A nanobody against ribosomal protein bL21

The surface that this nanobody covers on large ribosomal subunit protein bL21 consists of an exposed β-strand edge and the loops beside it. It offers backbone groups free to form hydrogen bonds, a patch of small and branched nonpolar side chains, and a scattering of lysines and glutamates.

The target sequence is: MYAVIATGGKQYKVQEGDAIYVEKIAAEVDSTIELNEVLAVSKEDGLVLGKPVVEGAKVVAKVEAQGKSKKIIVFKYKRKKDYRRKRGHRQAYTKLVIEKIQA

The starting nanobody is: EVQLVESGGGLVQAGGSLRLFCAASGFTVSDWTMAWLRQAPGKRREWVAMINRDIILAYADSVKDRFTISRDNAKNTVSLQMNSLKPEDTAIYFCAASSINDEDLDSKGWHWGQGTQVTVSS

Computed backbone of the complex, before any changes:
Amino acid sequence: MYAVIATGGKQYKVQEGDAIYVEKIAAEVDSTIELNEVLAVSKEDGLVLGKPVVEGAKVVAKVEAQGKSKKIIVFKYKRKKDYRRKRGHRQAYTKLVIEKIQA
Amino acid sequence: EVQLVESGGGLVQAGGSLRLFCAASGFTVSDWTMAWLRQAPGKRREWVAMINRDIILAYADSVKDRFTISRDNAKNTVSLQMNSLKPEDTAIYFCAASSINDEDLDSKGWHWGQGTQVTVSS
């Protein structure tokens, strides 16, 4: 059984036990997360598609880690002016372990 | 000006229930990350629950299945329903808010209320 979930403007196909990296969620490590934007659930009997979400479905996950992407250091010249105005910004992420798909 | 005002604290017996409210002004609660934290005497402030603008709910392991965070967008409030209360839930409960999705929980980017006392007697 798998589910397709949406979070942070992205979609993830997940099964119980999977680890995924999502846009930062303001929660501590070991917290329980409820992801309620479930777009589809694949069961043994077939695929249930949301309209736009599958009503009553949720994915329960645990926060495994909080982190940030590597900071990108760029050379001061070249065509990097717009990128340099954004340098020093690290994309925060949350590592989730999928515990349960409730459909 | 951002303001958060907690209410609903009080004395309750173990096994009982209590509902806390956080009235927000200066922003729309559905556009921000809203959280509850608590601090027991002599302990560090502890994260309890969160709801963000994507309607992601998160709970500390110690309160999972007993506490429920929710928000009322029409009243611009966030609440914490606390069931099956234990003496170890005794603490000052704070409402907190951040406009930034990726704000670290321990950063200075959060706005805080004054807190409301919850006391659970045995």

Residues are numbered sequentially along each chain, not by an antibody scheme. All structures and rankings here come from computed predictions of the interface, and no affinity has been measured.

In the starting model, the binder's CDR2 runs along the target strand, with Leu57 and Tyr59 forming backbone hydrogen bonds to target Glu34 and Thr32. CDR3 lies against the target loop from Lys24 to Ala27. From the binder's framework, Trp47 rests on target Ala27, Glu28 and Ser31, and Asp61 forms a salt bridge with target Lys62. Each variant is compared with the reference, the best design so far, and a mutation is carried forward only if it ranks higher.

L57I alters the CDR2 leucine that both pairs with the backbone of target Glu34 and lies against that residue. The variant ranks lower than the starting design. No reliable pose emerges, so there are no new contacts to inspect. Because the two side chains are isomers, shape is a likelier cause than size or hydrophobicity.

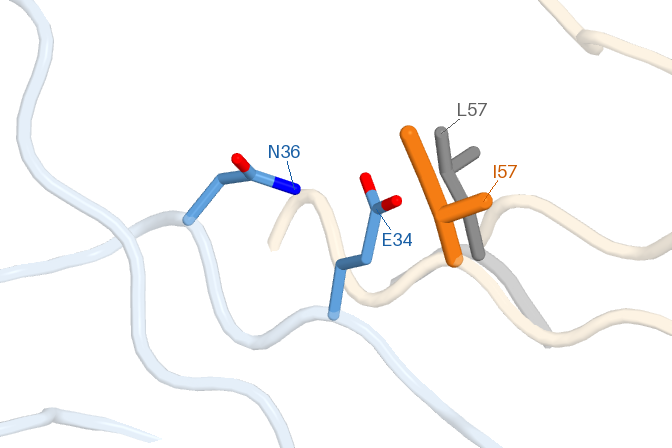
L57I beside target Glu34 and Asn36, with the old side chain in gray, the new one in orange and target residues in blue. Dashes in these pictures mark polar contacts in a single prediction; the discussion ignores those that don't recur across predictions.

D54E lengthens an acidic side chain in CDR2 that only grazes target Gly8. The modelled interaction gets stronger, and this variant becomes the reference. Glu54 lies against target Thr7 and hydrogen bonds both to it and to the backbone of Gly8. The extra methylene probably brings the carboxylate within reach of these partners, a gain that seems to outweigh the like charge of target Glu37 nearby.

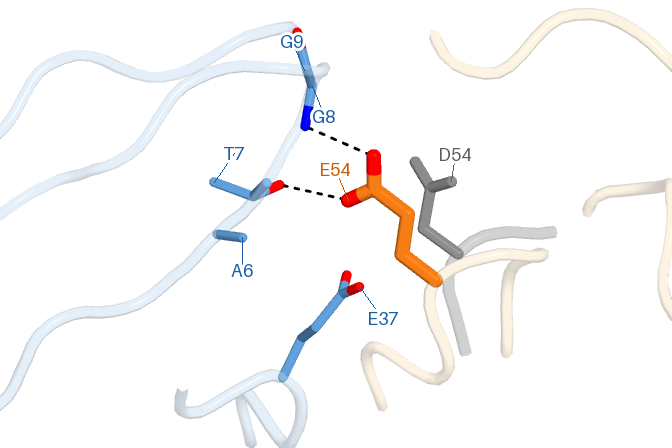
D54E with target Thr7, Gly8, Gly9 and Glu37.

L57V places a shorter side chain at the binder position that pairs with target Glu34. The mutation is predicted to diminish binding, and the complex cannot be modelled with confidence. Valine generally favors β-strands, so that preference alone does not appear to satisfy this site.

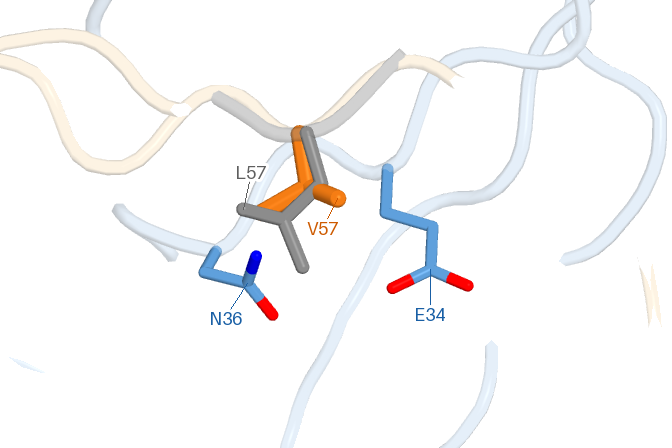
L57V beside target Glu34 and Asn36.

D102Q replaces a CDR3 aspartate that rests against target Lys24 with a longer, neutral amide. The ranking is essentially unchanged, and the reference keeps Asp102. The glutamine still touches Lys24 and also reaches target Glu23. A negative charge therefore seems dispensable here, and the wider contact brings no evident benefit.

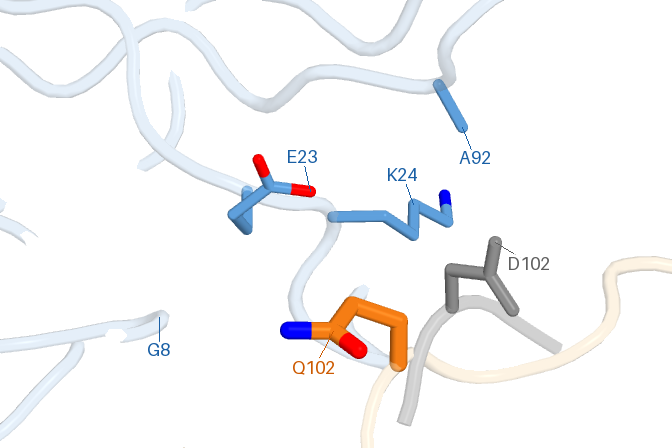
D102Q with target Glu23 and Lys24 among its neighbors.

L57I is applied to the reference carrying Glu54, again changing the leucine that lies on target Glu34. The modelled interface deteriorates. Ile57 keeps both the backbone hydrogen bond and the contact with Glu34, but binder Trp47 loses its contact with target Ala27. A local change of shape may thus alter how the nanobody sits elsewhere.

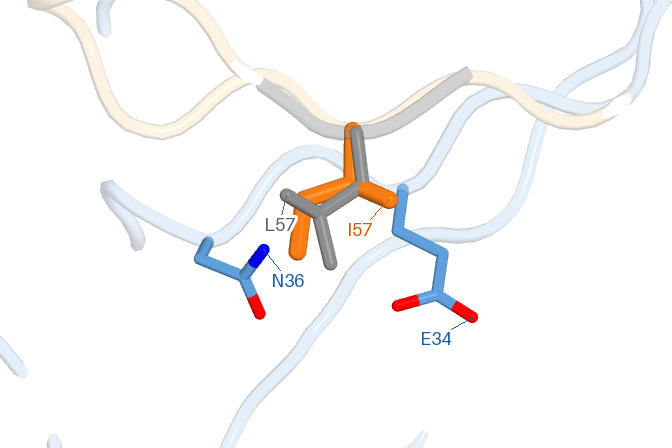
L57I next to target Glu34 and Asn36.

W110F reduces the size of a CDR3 aromatic residue that only brushes target Ala26. The variant ranks far lower and yields no dependable pose. So slight a contact hardly explains the loss. The tryptophan may instead support the conformation of CDR3 in a way that the smaller phenyl ring cannot.

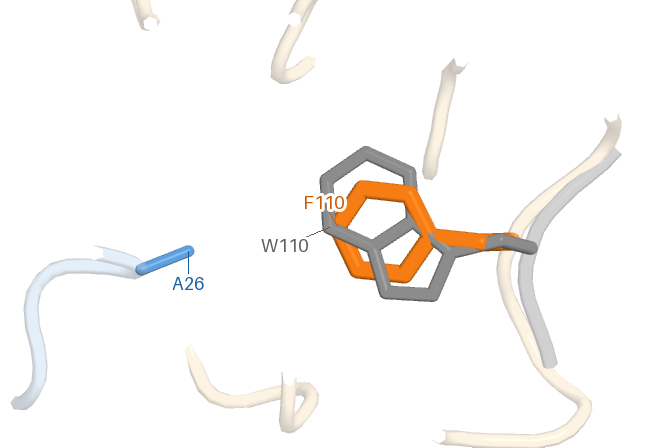
W110F near target Ala26.

L57M exchanges the leucine against target Glu34 for a flexible, unbranched side chain of similar volume. The modelled interaction gets weaker, and the placement of the binder becomes uncertain. Matching the bulk and nonpolar character of leucine is apparently not enough.

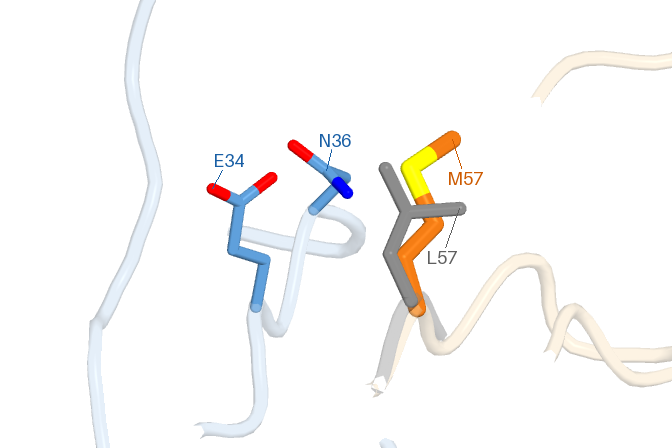
L57M beside target Glu34 and Asn36.

A58L enlarges the CDR2 residue between the two that pair with the target strand, where alanine lightly touches target Ala27, Thr32 and Ile33. The mutation is expected to hurt badly. No trustworthy pose results, but a plausible inference is that leucine finds too little room where the two backbones approach each other.

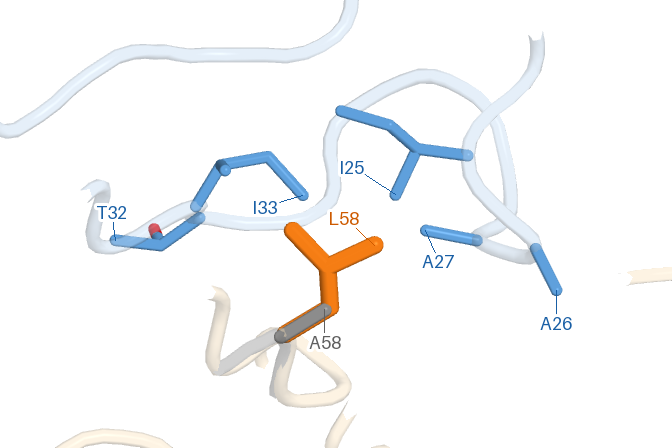
A58L laid onto the earlier design's pose, with target Ile25, Ala26, Ala27, Thr32 and Ile33.

A58S adds a hydroxyl to the same alanine, next to target Ala27, Thr32 and Ile33. The variant ranks lower. Ser58 makes only glancing contacts with target Ser31, Thr32 and Ile33, while the interface shifts around it. Binder Ile56 gains contact with target Ile33, and binder Asn101 engages target Lys24. However, binder Trp47 and Leu57 no longer rest on Ala27 and Glu34, and Tyr59 loses its backbone hydrogen bond to Thr32. Even a small addition here seems to disturb the strand pairing.

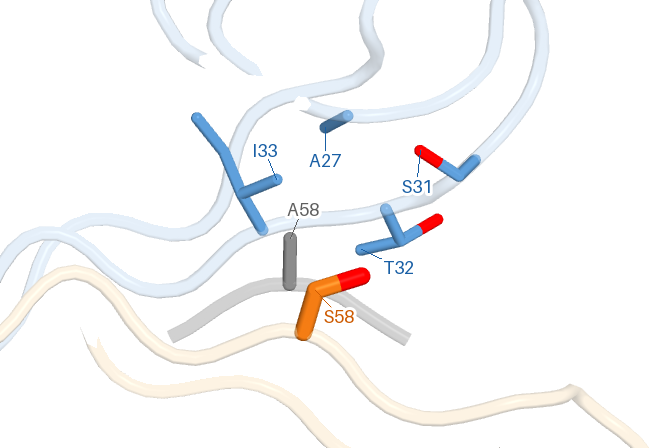
A58S with target Ala27, Ser31, Thr32 and Ile33.

T33N changes a threonine in the binder's CDR1 that scarcely reaches target Ala26. The modelled interface improves, and Asn33 joins Glu54 in the reference. The asparagine sits against Ala26. Elsewhere, binder Asp61 gains a hydrogen bond to target Thr32, and binder Asn101 lies against target Lys24 and bonds to its backbone. The benefit may come from a better seating of the whole binder as much as from the local contact.

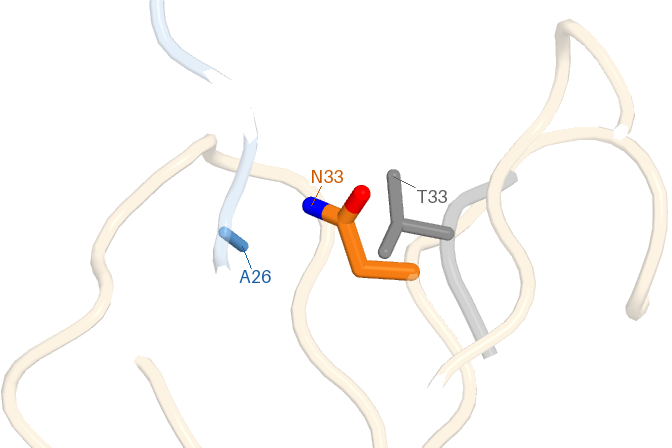
T33N near target Ala26.

I56S puts a small polar residue in place of the CDR2 isoleucine that nestles among target Ile25, Ile33 and Leu35. Predicted binding diminishes sharply, and no pose can be assigned with confidence. Serine presumably cannot cover this hydrophobic patch, whose side chains offer its hydroxyl no partner.

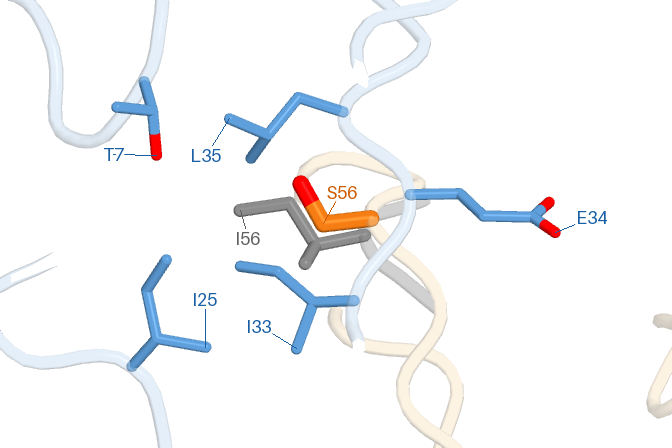
I56S with target Thr7, Ile25, Ile33, Glu34 and Leu35.

M50Y introduces an aromatic ring at a CDR2 methionine in marginal contact with target Ile25 and Ala26. The modelled interaction gets much weaker, leaving no reliable pose. Methionine can bend to fit a confined space, whereas the rigid ring may crowd the target loop or neighboring binder residues.

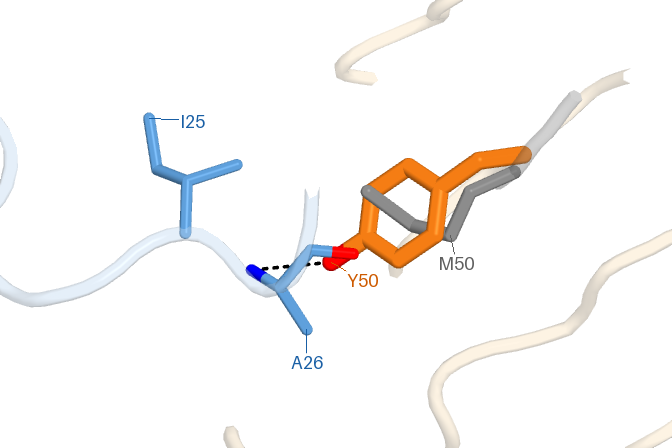
M50Y beside target Ile25 and Ala26.

S99T adds a methyl group to a CDR3 serine that has no consistent contact with the target. The variant ranks far higher and becomes the reference, which now carries D54E+T33N+S99T. Thr99 has no consistent target contact either, so direct interactions do not explain the gain. One possibility is that threonine steadies the base of CDR3 in a conformation suited to the target.

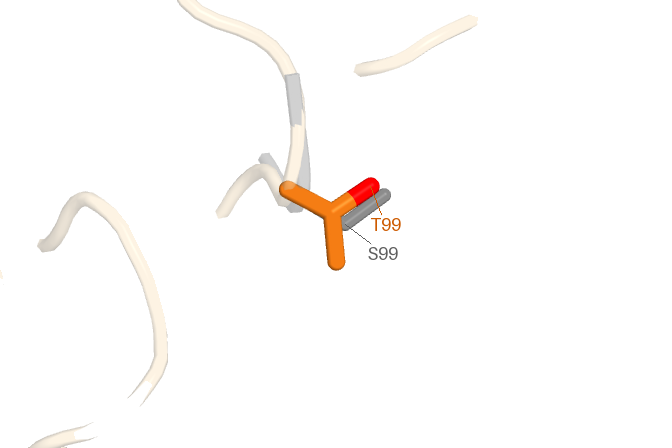
S99T, with no target residue close enough to be drawn.

L57I is made in this new reference, where the leucine still pairs with and leans on target Glu34. The ranking stays about level, and Leu57 is retained. Isoleucine preserves the backbone hydrogen bond but loses the packing against Glu34, while binder Ile55 gains contact with target Asn36. These changes may offset each other, and the cost of this mutation evidently depends on the surrounding sequence.

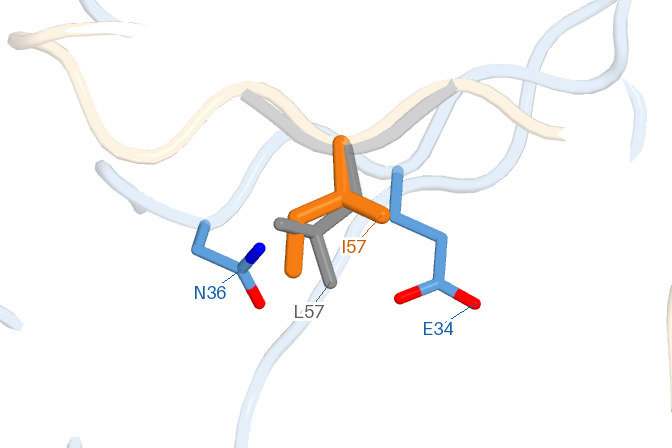
L57I alongside target Glu34 and Asn36.

L57Y sets a large aromatic side chain at the same position opposite target Glu34. The modelled interface deteriorates. Tyr57 keeps both the backbone hydrogen bond and the packing, so the contacts give no clear reason. Taken with the other substitutions, the result suggests that leucine's size and shape suit this site, with isoleucine an equal only in some settings.

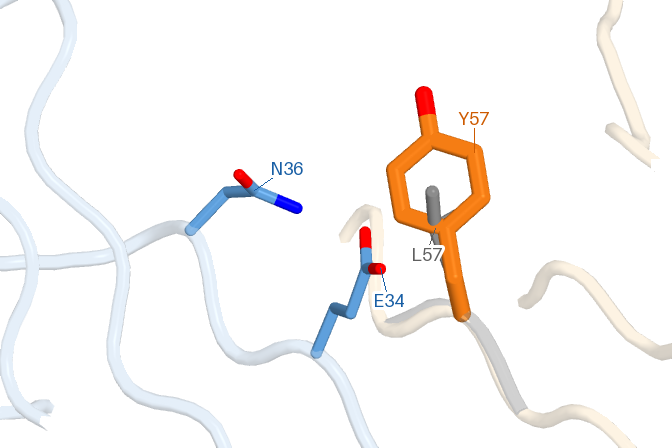
L57Y beside target Glu34 and Asn36.

Y59R gives a positive charge to the CDR2 residue whose backbone pairs with target Thr32. The mutation is predicted to diminish binding greatly. Arg59 keeps that hydrogen bond and forms a salt bridge with target Glu34, and binder Ile56 gains contact with target Ile33. However, the salt bridge between binder Asp61 and target Lys62 disappears. The new ion pair probably fails to repay the loss of the old one and of the aromatic ring.

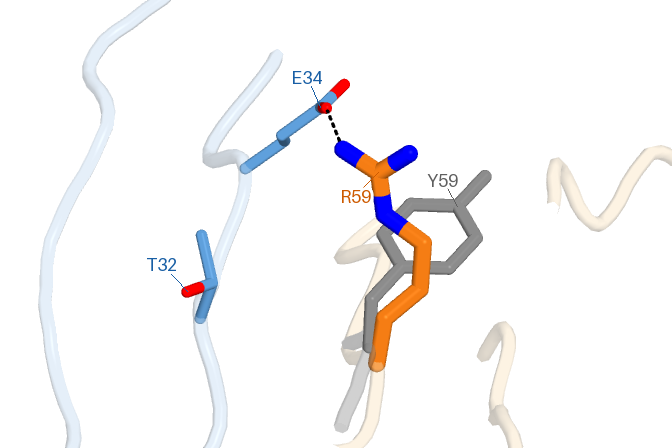
Y59R with target Thr32 and Glu34.

E103S shortens and neutralizes a CDR3 glutamate that forms a salt bridge with target Lys24 and lies against Ala27 and Gln66. The modelled interaction is about as strong as before, and Glu103 stays in the reference. Serine retains only the contact with Ala27. The salt bridge may contribute little overall, as is common when both charges could otherwise be well solvated.

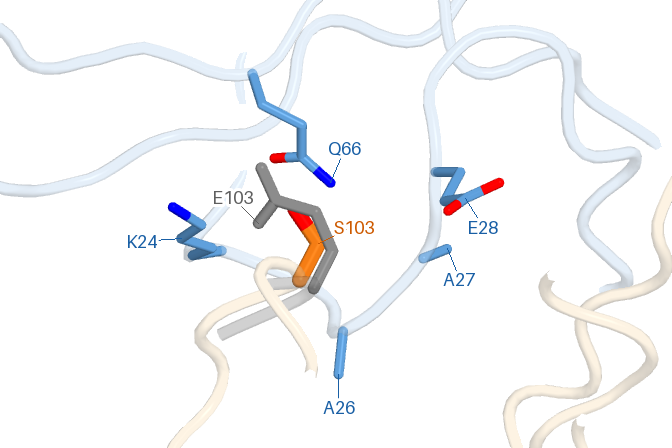
E103S with target Lys24, Ala26, Ala27, Glu28 and Gln66.

E54T substitutes a short, neutral side chain for the binder glutamate that hydrogen bonds to target Thr7 and the backbone of Gly8. This variant ranks far lower. Thr54 makes neither bond and merely grazes target Glu37. Since aspartate also ranks below glutamate, the position seems to need enough length to carry a hydrogen bond acceptor to this loop.

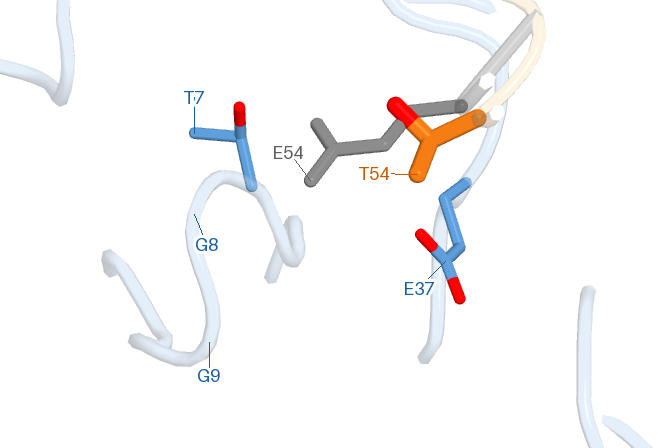
E54T with target Thr7, Gly8, Gly9 and Glu37.

The best design overall is T33N+D54E+S99T, which ranks far higher than the start and has a confidently predicted interface.

Its sequence is: EVQLVESGGGLVQAGGSLRLFCAASGFTVSDWNMAWLRQAPGKRREWVAMINREIILAYADSVKDRFTISRDNAKNTVSLQMNSLKPEDTAIYFCAASTINDEDLDSKGWHWGQGTQVTVSS

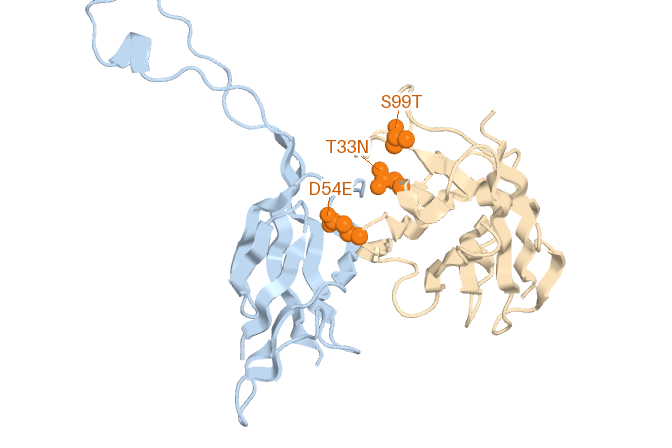
The whole final complex, with the target in pale blue, the binder in pale orange and the side chains of T33N+D54E+S99T as orange spheres.

Against this surface of bL21, the predictions favor a binder whose CDR2 pairs with the exposed strand, through backbone hydrogen bonds from positions 57 and 59 to target Glu34 and Thr32, extended by one from Ile55 to target Asn36. Along this stretch they favor a substantial nonpolar side chain at 56 to cover target Ile25 and Leu35, leucine at 57, a small alanine at 58, and tyrosine over arginine at 59. At binder position 54, glutamate has the reach to engage target Thr7 and Gly8.

Around that core, the best model places framework Trp47 on target Ala26 and Glu28, pairs Asp61 with target Lys62, and bonds Asn101 to the backbone of target Lys24. The predictions also prefer binder Asn33, Thr99 and Trp110, although these touch the target little if at all, while the acidic residues at 102 and 103 each tolerate a neutral replacement. The changes to avoid are added bulk at 50 or 58, a small polar residue at 56, a shorter side chain at 54, a smaller ring at 110, and a new salt bridge gained at the expense of the one to target Lys62.